# Substitutions in a minibinder for an archaeal SRP19

The target is the signal recognition particle 19 kDa protein (SRP19) from a Thermoproteota archaeon.

Target sequence: MKVRDFIIIWPVYLEASLSRKEGRRVPLKIAIEKVKIEEIALAASQLNYKVEIIPDKAYPRCWWIKGCVKLYPKKEKKNDLLKKIAIRIKENRSKSILRHSFR

Starting minibinder: GRRRREMRELRRIAERLLELLRKAKGKSKKEQEEILDSTRIFMVRFHNFMKDIKEEKEELDEEEKEELKSLKNLFNIVADYYNKLAESLKRQ

Co-folded model of the target and the binder:
Amino acid sequence: MKVRDFIIIWPVYLEASLSRKEGRRVPLKIAIEKVKIEEIALAASQLNYKVEIIPDKAYPRCWWIKGCVKLYPKKEKKNDLLKKIAIRIKENRSKSILRHSFR
Amino acid sequence: GRRRREMRELRRIAERLLELLRKAKGKSKKEQEEILDSTRIFMVRFHNFMKDIKEEKEELDEEEKEELKSLKNLFNIVADYYNKLAESLKRQ
Repeated sequence: MKVRDFIIIWPVYLEASLSRKEGRRVPLKIAIEKVKIEEIALAASQLNYKVEIIPDKAYPRCWWIKGCVKLYPKKEKKNDLLKKIAIRIKENRSKSILRHSFR
Repeated sequence: GRRRREMRELRRIAERLLELLRKAKGKSKKEQEEILDSTRIFMVRFHNFMKDIKEEKEELDEEEKEELKSLKNLFNIVADYYNKLAESLKRQ
């Protein structure tokens, strides 16, 4: 298994208060205000990824935003995944978190 | 093994979170948000564990099956308390 089969997600990609020039990579309509790394991680796990949080890594030029999320395995384009993650976070914030009934 | 150790850790964390969640109303908004953050981390760790055991072909013994059933119930209880706290915070 090759370790490089993963996707890195930075909170700046989804943050509504940042411009695209500042690092946002989703449309403002679906961007998340004050997004938390834990919210990104939960959304990714709900999308059936194995998820690792890396809390101390700083994003260049956005020093106040720390941490990133590693997702395994890479199975779709990053841009498509970012949109799904943002939508899932909005759903989690506006409705009850979907419980996973494990049998 | 590793599987049983992780089940013990998941139980320890879940029980601690339930204590925090049940007493969360008396805490500050910042403290309540921190409890929600920790709970989301637990949910991710639980999902990772479930994905690992689903992808493993090694069967669970009867003791492991019983503990897993108990952990799934505990996860659902934690999720219910999480949802209540999160909803309460939206109204503040």

Every structure and binding outcome here is computed, and none is measured.

## Design 1: p.Val44Leu and p.Met50Trp

In helix 2 of the starting binder, our first parent, Val44 nestles against target Ala41, Leu42 and Val51, while Met50 touches target Phe102. With both enlarged, the predicted interaction is far weaker than the parent's.

No reliable binding arrangement emerges. Crowding is a plausible cause, though either substitution could be responsible.

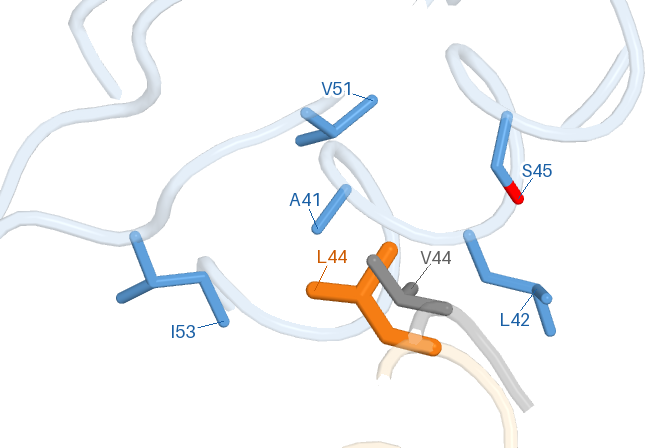
Binder p.Val44Leu beside target Ala41, Leu42 and Val51, with the old side chain gray, the new one orange and target residues blue. In every panel, a dashed line is a polar contact in that particular model; the text follows the consensus of the predictions, so the two can differ.

## Design 2: p.Met43Ala and p.Val44Lys

Binder Met43 and Val44 both lean on target Leu42. Following these substitutions, the binder is expected to hold the target much less tightly than the parent does.

Its placement becomes uncertain. Alanine offers less nonpolar surface and lysine brings a charge to a greasy patch, so both may contribute.

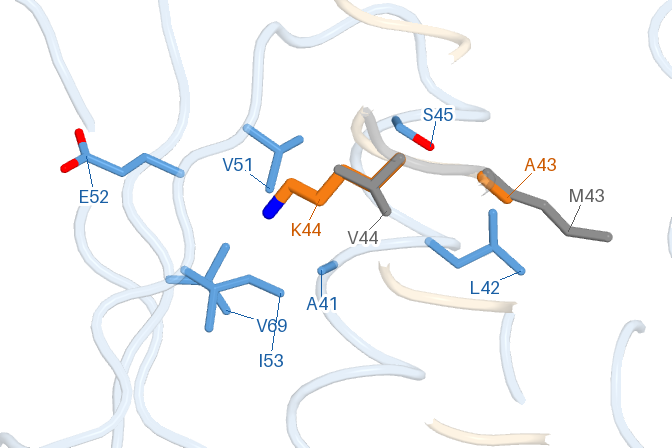
Binder p.Met43Ala and p.Val44Lys, overlaid on the parent's pose near target Ala41, Leu42 and Val51.

## Design 3: p.Met50Val and p.Lys90Leu

Binder Met50 touches target Phe102, and Lys90, in helix 3, hydrogen-bonds to the backbone of target Arg93 and Ser94. The computed verdict is sharply reduced binding.

Val50 still reaches Phe102, but Leu90 only rests against Ser94, since its side chain cannot donate a hydrogen bond. The salt bridge from binder Asp80 to target Arg99 also disappears. These polar losses may explain the drop.

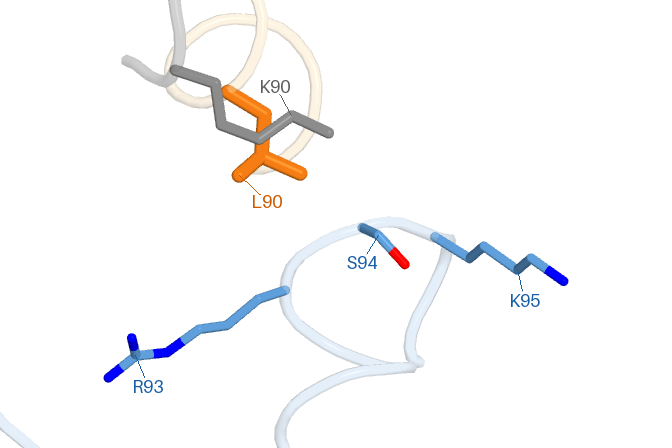
Binder p.Lys90Leu with target Arg93, Ser94 and Lys95.

## Design 4: p.Asp37Glu and p.Val44Ala

In helix 2, binder Asp37 forms a salt bridge with target Lys36 and sits near the like-charged Glu38. Binder Val44 covers the target's nonpolar patch around Leu42. I'd call this pair a heavy loser for predicted binding.

The complex is too uncertain to read. Alanine may underfill the patch, although the longer glutamate could also matter.

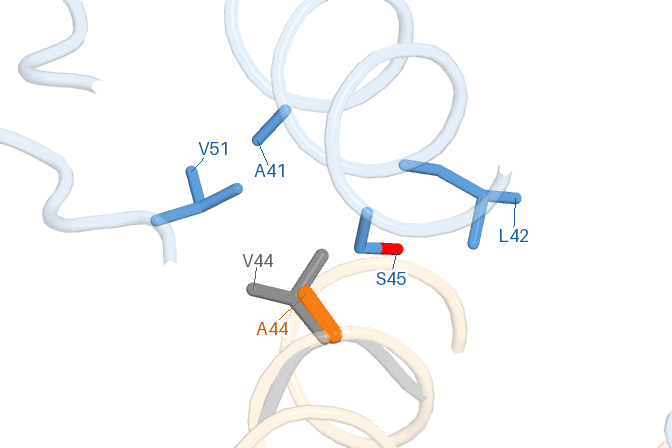
Binder p.Val44Ala, overlaid on the parent's pose near target Ala41, Leu42 and Val51.

## Design 5: p.Asp80Glu and p.Lys90Glu

Along helix 3, binder Asp80 pairs with target Arg99, and binder Lys90 bonds to the target backbone. The variant's modelled interaction loses a great deal of strength against the parent.

The binder shifts, leaving Glu80 without a lasting partner and Glu90 merely touching target Ser94. A target helix ends here, and its exposed carbonyl oxygens probably suit a positive donor better than either glutamate or leucine.

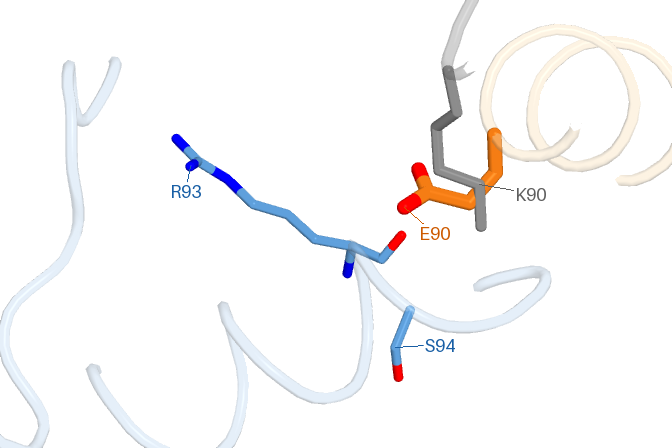
Binder p.Lys90Glu with target Arg93 and Ser94.

## Design 6: p.Phe46Leu and p.Asp80Lys

Binder Phe46, in helix 2, lies against target Phe102, while binder Asp80 balances target Arg99. After these substitutions, the binder is predicted to bind far less tightly.

No dependable complex results. Lysine would be expected to repel Arg99, and leucine gives up an aromatic pairing, but their effects cannot be separated.

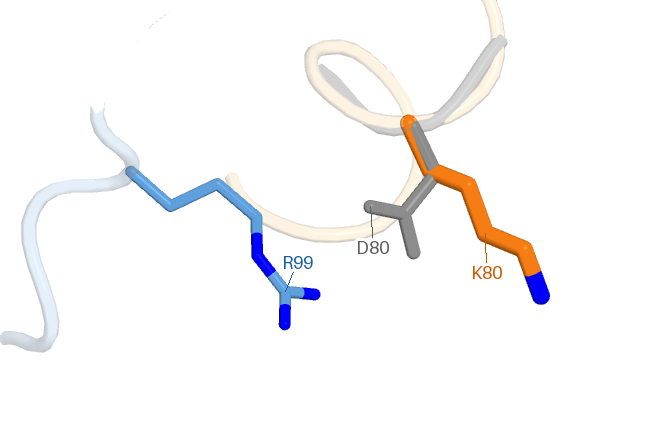
Binder p.Asp80Lys, overlaid on the parent's pose near target Arg99.

## Design 7: p.Met43Gln and p.Tyr82Phe

Binder Met43 touches target Leu42, and Tyr82, in helix 3, touches target Ile97. The verdict is improved predicted binding, and both substitutions pass into the new parent.

Gln43 and Phe82 both meet Leu98 in the target's C-terminal tail, although binder Asn83 loses its hydrogen bond to the Ile97 backbone. Removing tyrosine's hydroxyl may suit this nonpolar stretch, but neither substitution can take the credit alone.

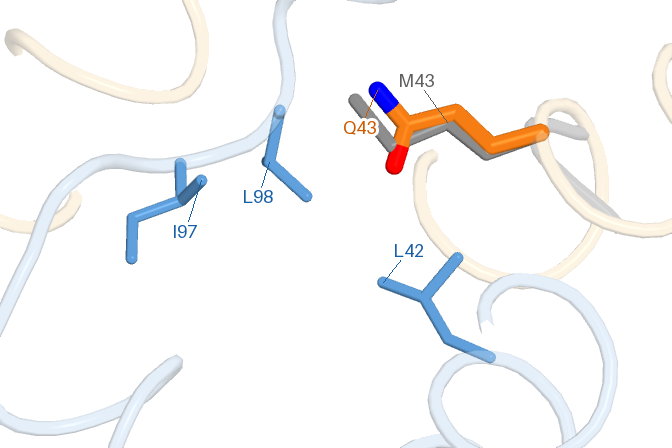
Binder p.Met43Gln with target Leu42, Ile97 and Leu98.

## Design 8: p.Arg40Asn and p.Lys90Glu

Binder Arg40, in helix 2, stretches across target Glu38, Glu39 and Leu42, close to the positive Lys36. Binder Lys90 holds the end of a target helix. I'd call this combination a major loss for modelled binding.

The binder's position is unresolved. Asparagine may be too short to cover that surface, and glutamate cannot replace lysine as a hydrogen-bond donor.

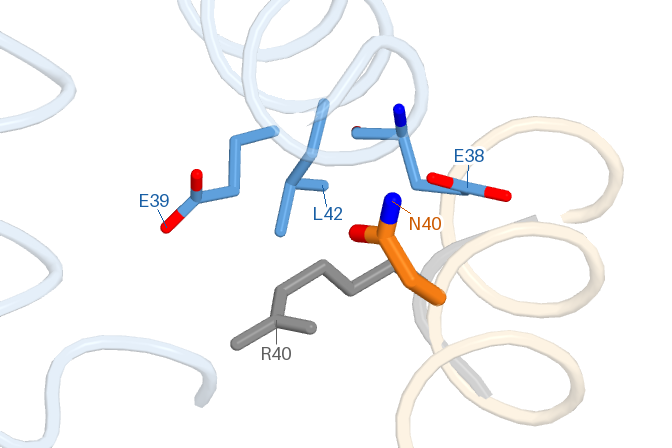
Binder p.Arg40Asn, overlaid on the parent's pose near target Glu38, Glu39 and Leu42.

## Design 9: p.Arg40Lys and p.Gln43Leu

Binder Arg40 spans target Glu38, Glu39 and Leu42, while binder Gln43 meets target Leu98. This variant's computed interaction falls far below the parent's in strength.

Lys40 touches only Leu42. Leu43 reaches both target leucines, but binder His47 loses its packing against target Ser45 and His100. Keeping the charge while adding a greasy contact apparently cannot make up for the lost fit.

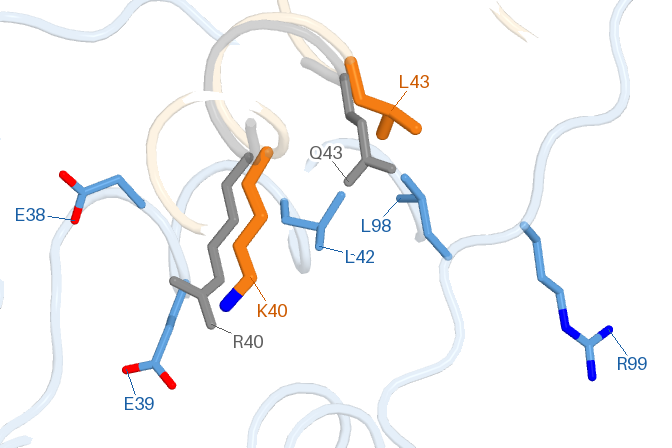
Binder p.Arg40Lys and p.Gln43Leu with target Glu38, Glu39, Leu42 and Leu98.

## Design 10: p.Asp52Lys and p.Lys54Glu

Further along helix 2, binder Asp52 forms a salt bridge with target Lys50, and binder Lys54 grazes target Arg103. With both charges reversed, the binder is expected to bind much more weakly.

No trustworthy arrangement appears. Turning attraction to Lys50 into repulsion is a likely cause, though it is not tested alone.

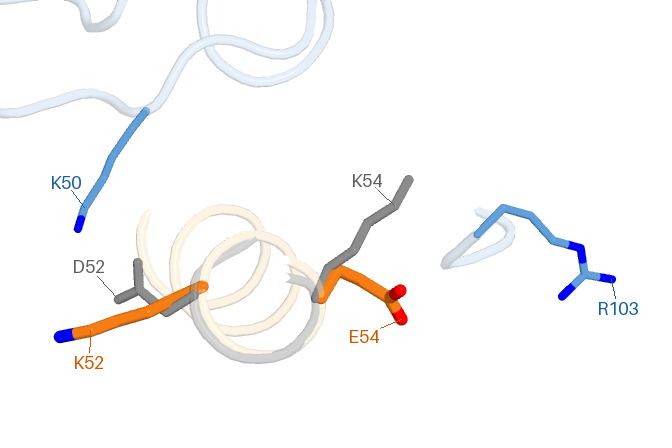
Binder p.Asp52Lys and p.Lys54Glu, overlaid on the parent's pose near target Lys50 and Arg103.

## Design 11: p.Gln43Arg and p.Lys72Arg

Binder Gln43 contacts target Leu98, and Lys72, in helix 3, lies against target Phe102. The predicted verdict is greatly reduced binding.

The docking is too doubtful to supply an explanation. A bulky, charged arginine may simply fit poorly beside one or both of these nonpolar residues.

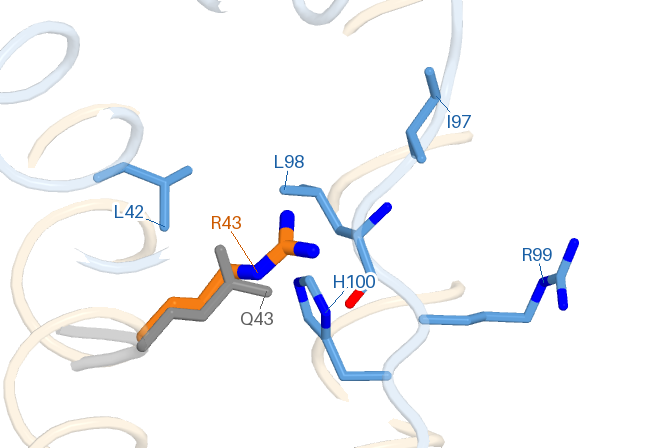
Binder p.Gln43Arg, overlaid on the parent's pose near target Leu42, Leu98 and Arg99.

## Design 12: p.Arg40Met and p.Lys51Ile

Binder Arg40 covers target Glu38, Glu39 and Leu42, near Lys36. Binder Lys51, also in helix 2, touches target Asn48, Tyr49 and Lys50 and hydrogen-bonds to the backbone of that asparagine. I'd call this pair a winner for predicted binding, and both substitutions join the parent.

Met40 keeps arginine's packing without its charge, while Ile51 touches only Lys50. Elsewhere, binder Asn83 gains hydrogen bonds to the backbone of target Ile97 and Leu98, though some packing against target Ser45 and His100 goes. Each substitution removes a positive charge beside a target lysine, so reduced repulsion is a reasonable inference.

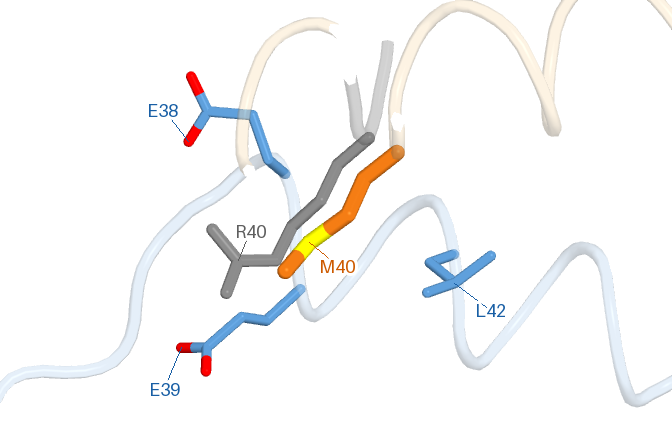
Binder p.Arg40Met with target Glu38, Glu39 and Leu42.

## Design 13: p.Thr39Ile and p.Arg45Tyr

In helix 2, binder Thr39 just brushes target Leu98, and binder Arg45 has no consistent partner. The variant's predicted interaction keeps roughly the strength of the parent, which stays in place.

Ile39 still only brushes Leu98, while Tyr45 settles against target Ile53. That added contact may be too peripheral to matter.

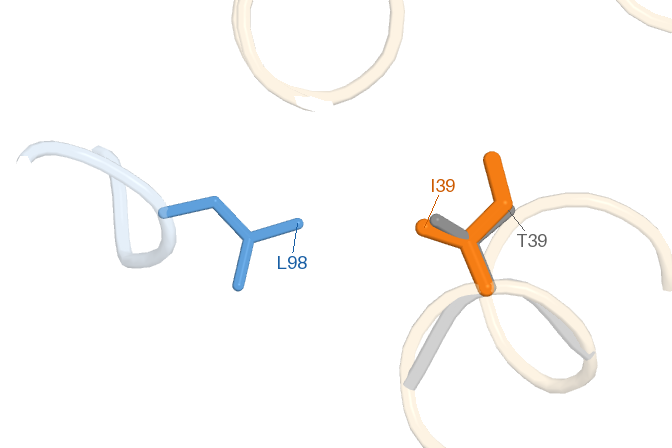
Binder p.Thr39Ile with target Leu98.

## Design 14: p.Lys23Glu and p.Arg45Tyr

Neither binder Lys23, in helix 1, nor Arg45 stays in contact with the target. Following these substitutions, the binder is expected to bind about as tightly as the parent, and neither is kept.

Glu23 finds no partner, and this time Tyr45 only skims target Ile53, again suggesting a marginal contact.

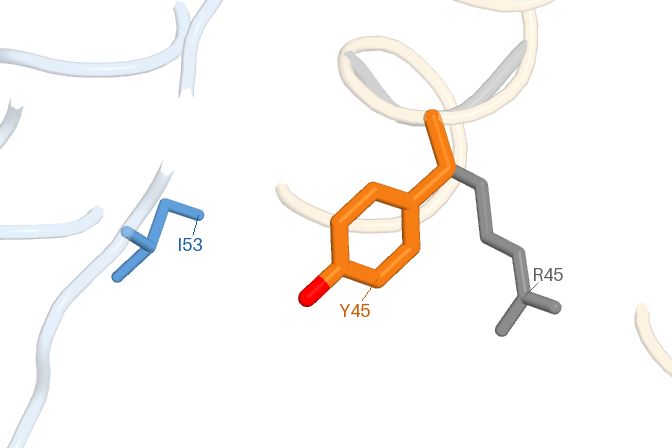
Binder p.Arg45Tyr with target Ile53.

## Design 15: p.Arg4Lys and p.His47Gln

Binder Arg4, in helix 1, lies outside the interface. His47, in helix 2, hydrogen-bonds to target Ser45 and touches target Asn48. The computed verdict is essentially unchanged binding, so the parent stands.

Lys4 remains unengaged. Gln47 hydrogen-bonds to target Asn48 instead and rests against Ser45 and Phe102, so one polar contact seems to replace another.

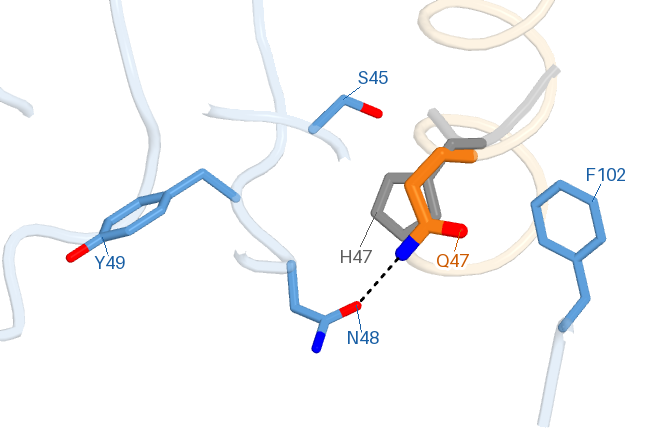
Binder p.His47Gln with target Ser45, Asn48 and Phe102.

## Design 16: p.Ala79Val and p.Asn83Ile

In helix 3, binder Ala79 touches target Leu98, while binder Asn83 contacts target Ser96 and bonds to the backbone of Ile97 and Leu98. I'd call this pair about neutral for predicted binding, and it is not carried forward.

Val79 makes no persistent contact, Ile83 only grazes target Arg99, and binder Gln43 and Phe82 both lose Leu98. The contacts don't explain why this costs so little.

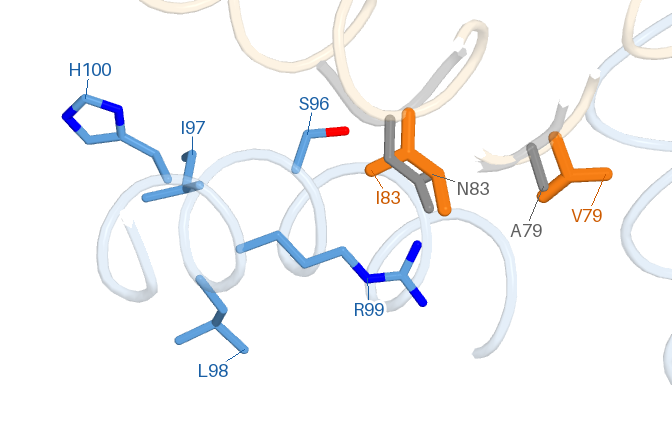
Binder p.Ala79Val and p.Asn83Ile with target Ser96, Ile97, Leu98 and Arg99.

## Design 17: p.Asn48Tyr and p.Ala86His

The binder's own Asn48, in helix 2, touches Lys50 and hydrogen-bonds to the Val51 backbone in a target strand. Binder Ala86, in helix 3, has no regular partner. The modelled interaction is far weaker than the parent's.

No convincing complex forms. Tyrosine is probably too large to reproduce asparagine's bond to the strand, though histidine may contribute too.

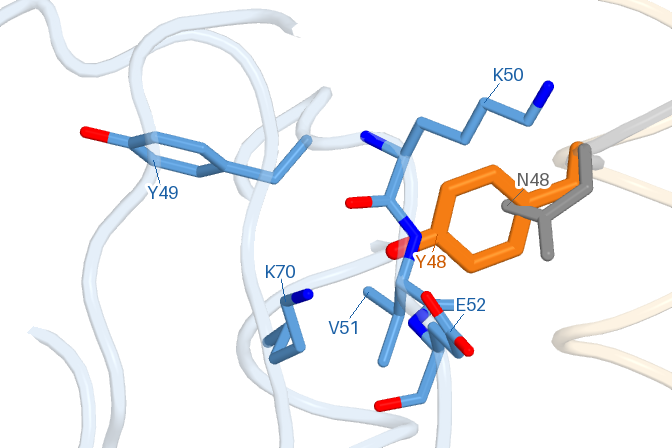
Binder p.Asn48Tyr, overlaid on the parent's pose near target Tyr49, Lys50 and Val51.

## Design 18: p.Met40Tyr and p.Glu87Gln

Binder Met40 lies across target Glu38, Glu39 and Leu42, while Glu87, in helix 3, makes no sustained contact. After these substitutions, the binder is predicted to bind less tightly, and the parent is retained.

Tyr40 keeps those contacts and adds target Leu98, and Gln87 hydrogen-bonds to the backbone of target Lys95. Binder Asn83 loses its bond to target Ile97, but designs 7 and 16 tolerate that loss. The contacts give no clear reason, though a rigid ring may fit less comfortably than methionine.

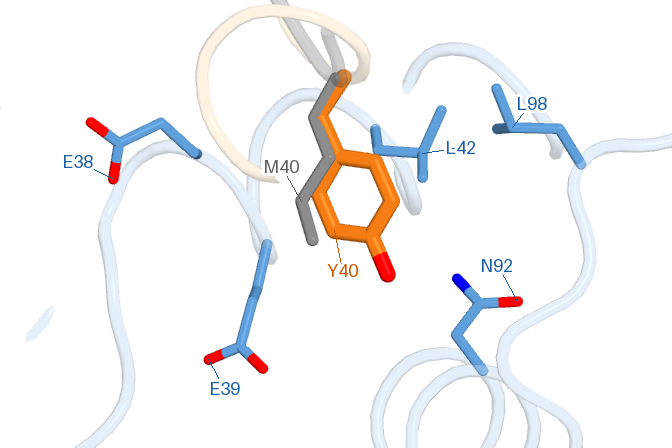
Binder p.Met40Tyr with target Glu38, Glu39, Leu42 and Leu98.

## The resulting binder

Design 12 is the best overall, carrying p.Arg40Met, p.Met43Gln, p.Lys51Ile and p.Tyr82Phe. It is predicted to bind far better than the starting design, with a confidently modelled interface.

Final sequence: GRRRREMRELRRIAERLLELLRKAKGKSKKEQEEILDSTMIFQVRFHNFMIDIKEEKEELDEEEKEELKSLKNLFNIVADYFNKLAESLKRQ

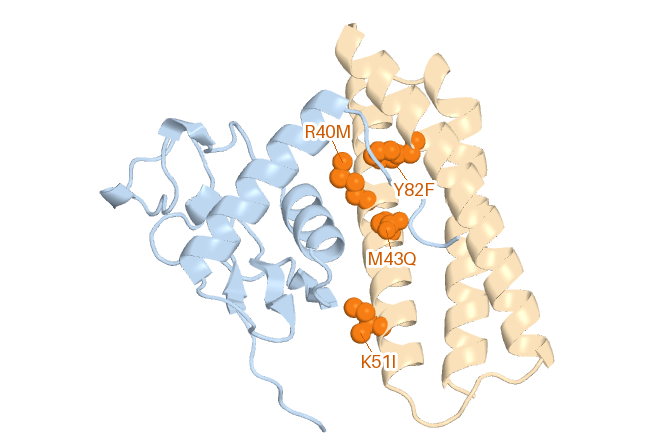
The whole final complex, with the target pale blue, the binder pale orange and side chains that differ from the start as orange spheres.

## What this target wants from a binder

The predictions favor binder helix 2 lying across the target's Leu42 helix and neighboring strand, with helix 3 following the target's tail. Because every design changes two residues, preferences at single positions remain inferences.

At the nonpolar center, they favor valine at binder position 44, where designs with a larger, smaller or charged residue all fare much worse. They also favor flexible, uncharged Met40 together with Ile51, and neutral Gln43 together with aromatic Phe82. Binder Phe46, Met50, Lys72 and Phe75 surround target Phe102.

Among polar contacts, the favored binder keeps Asp37 and Asp52 opposite target Lys36 and Lys50. Its small Asn48 and positive Lys90 bond to the target backbone, and its short, acidic Asp80 ends up bonding to target His100. Binder position 47 accepts histidine or glutamine, while the changes tried at 4, 23, 39, 45, 79 and 83 make little predicted difference.

The predictions argue against resizing binder Val44, putting bulk at 48, replacing the donor at 90, or placing positive charges beside the target's lysines and arginines. Extra contacts alone do not guarantee better predicted binding.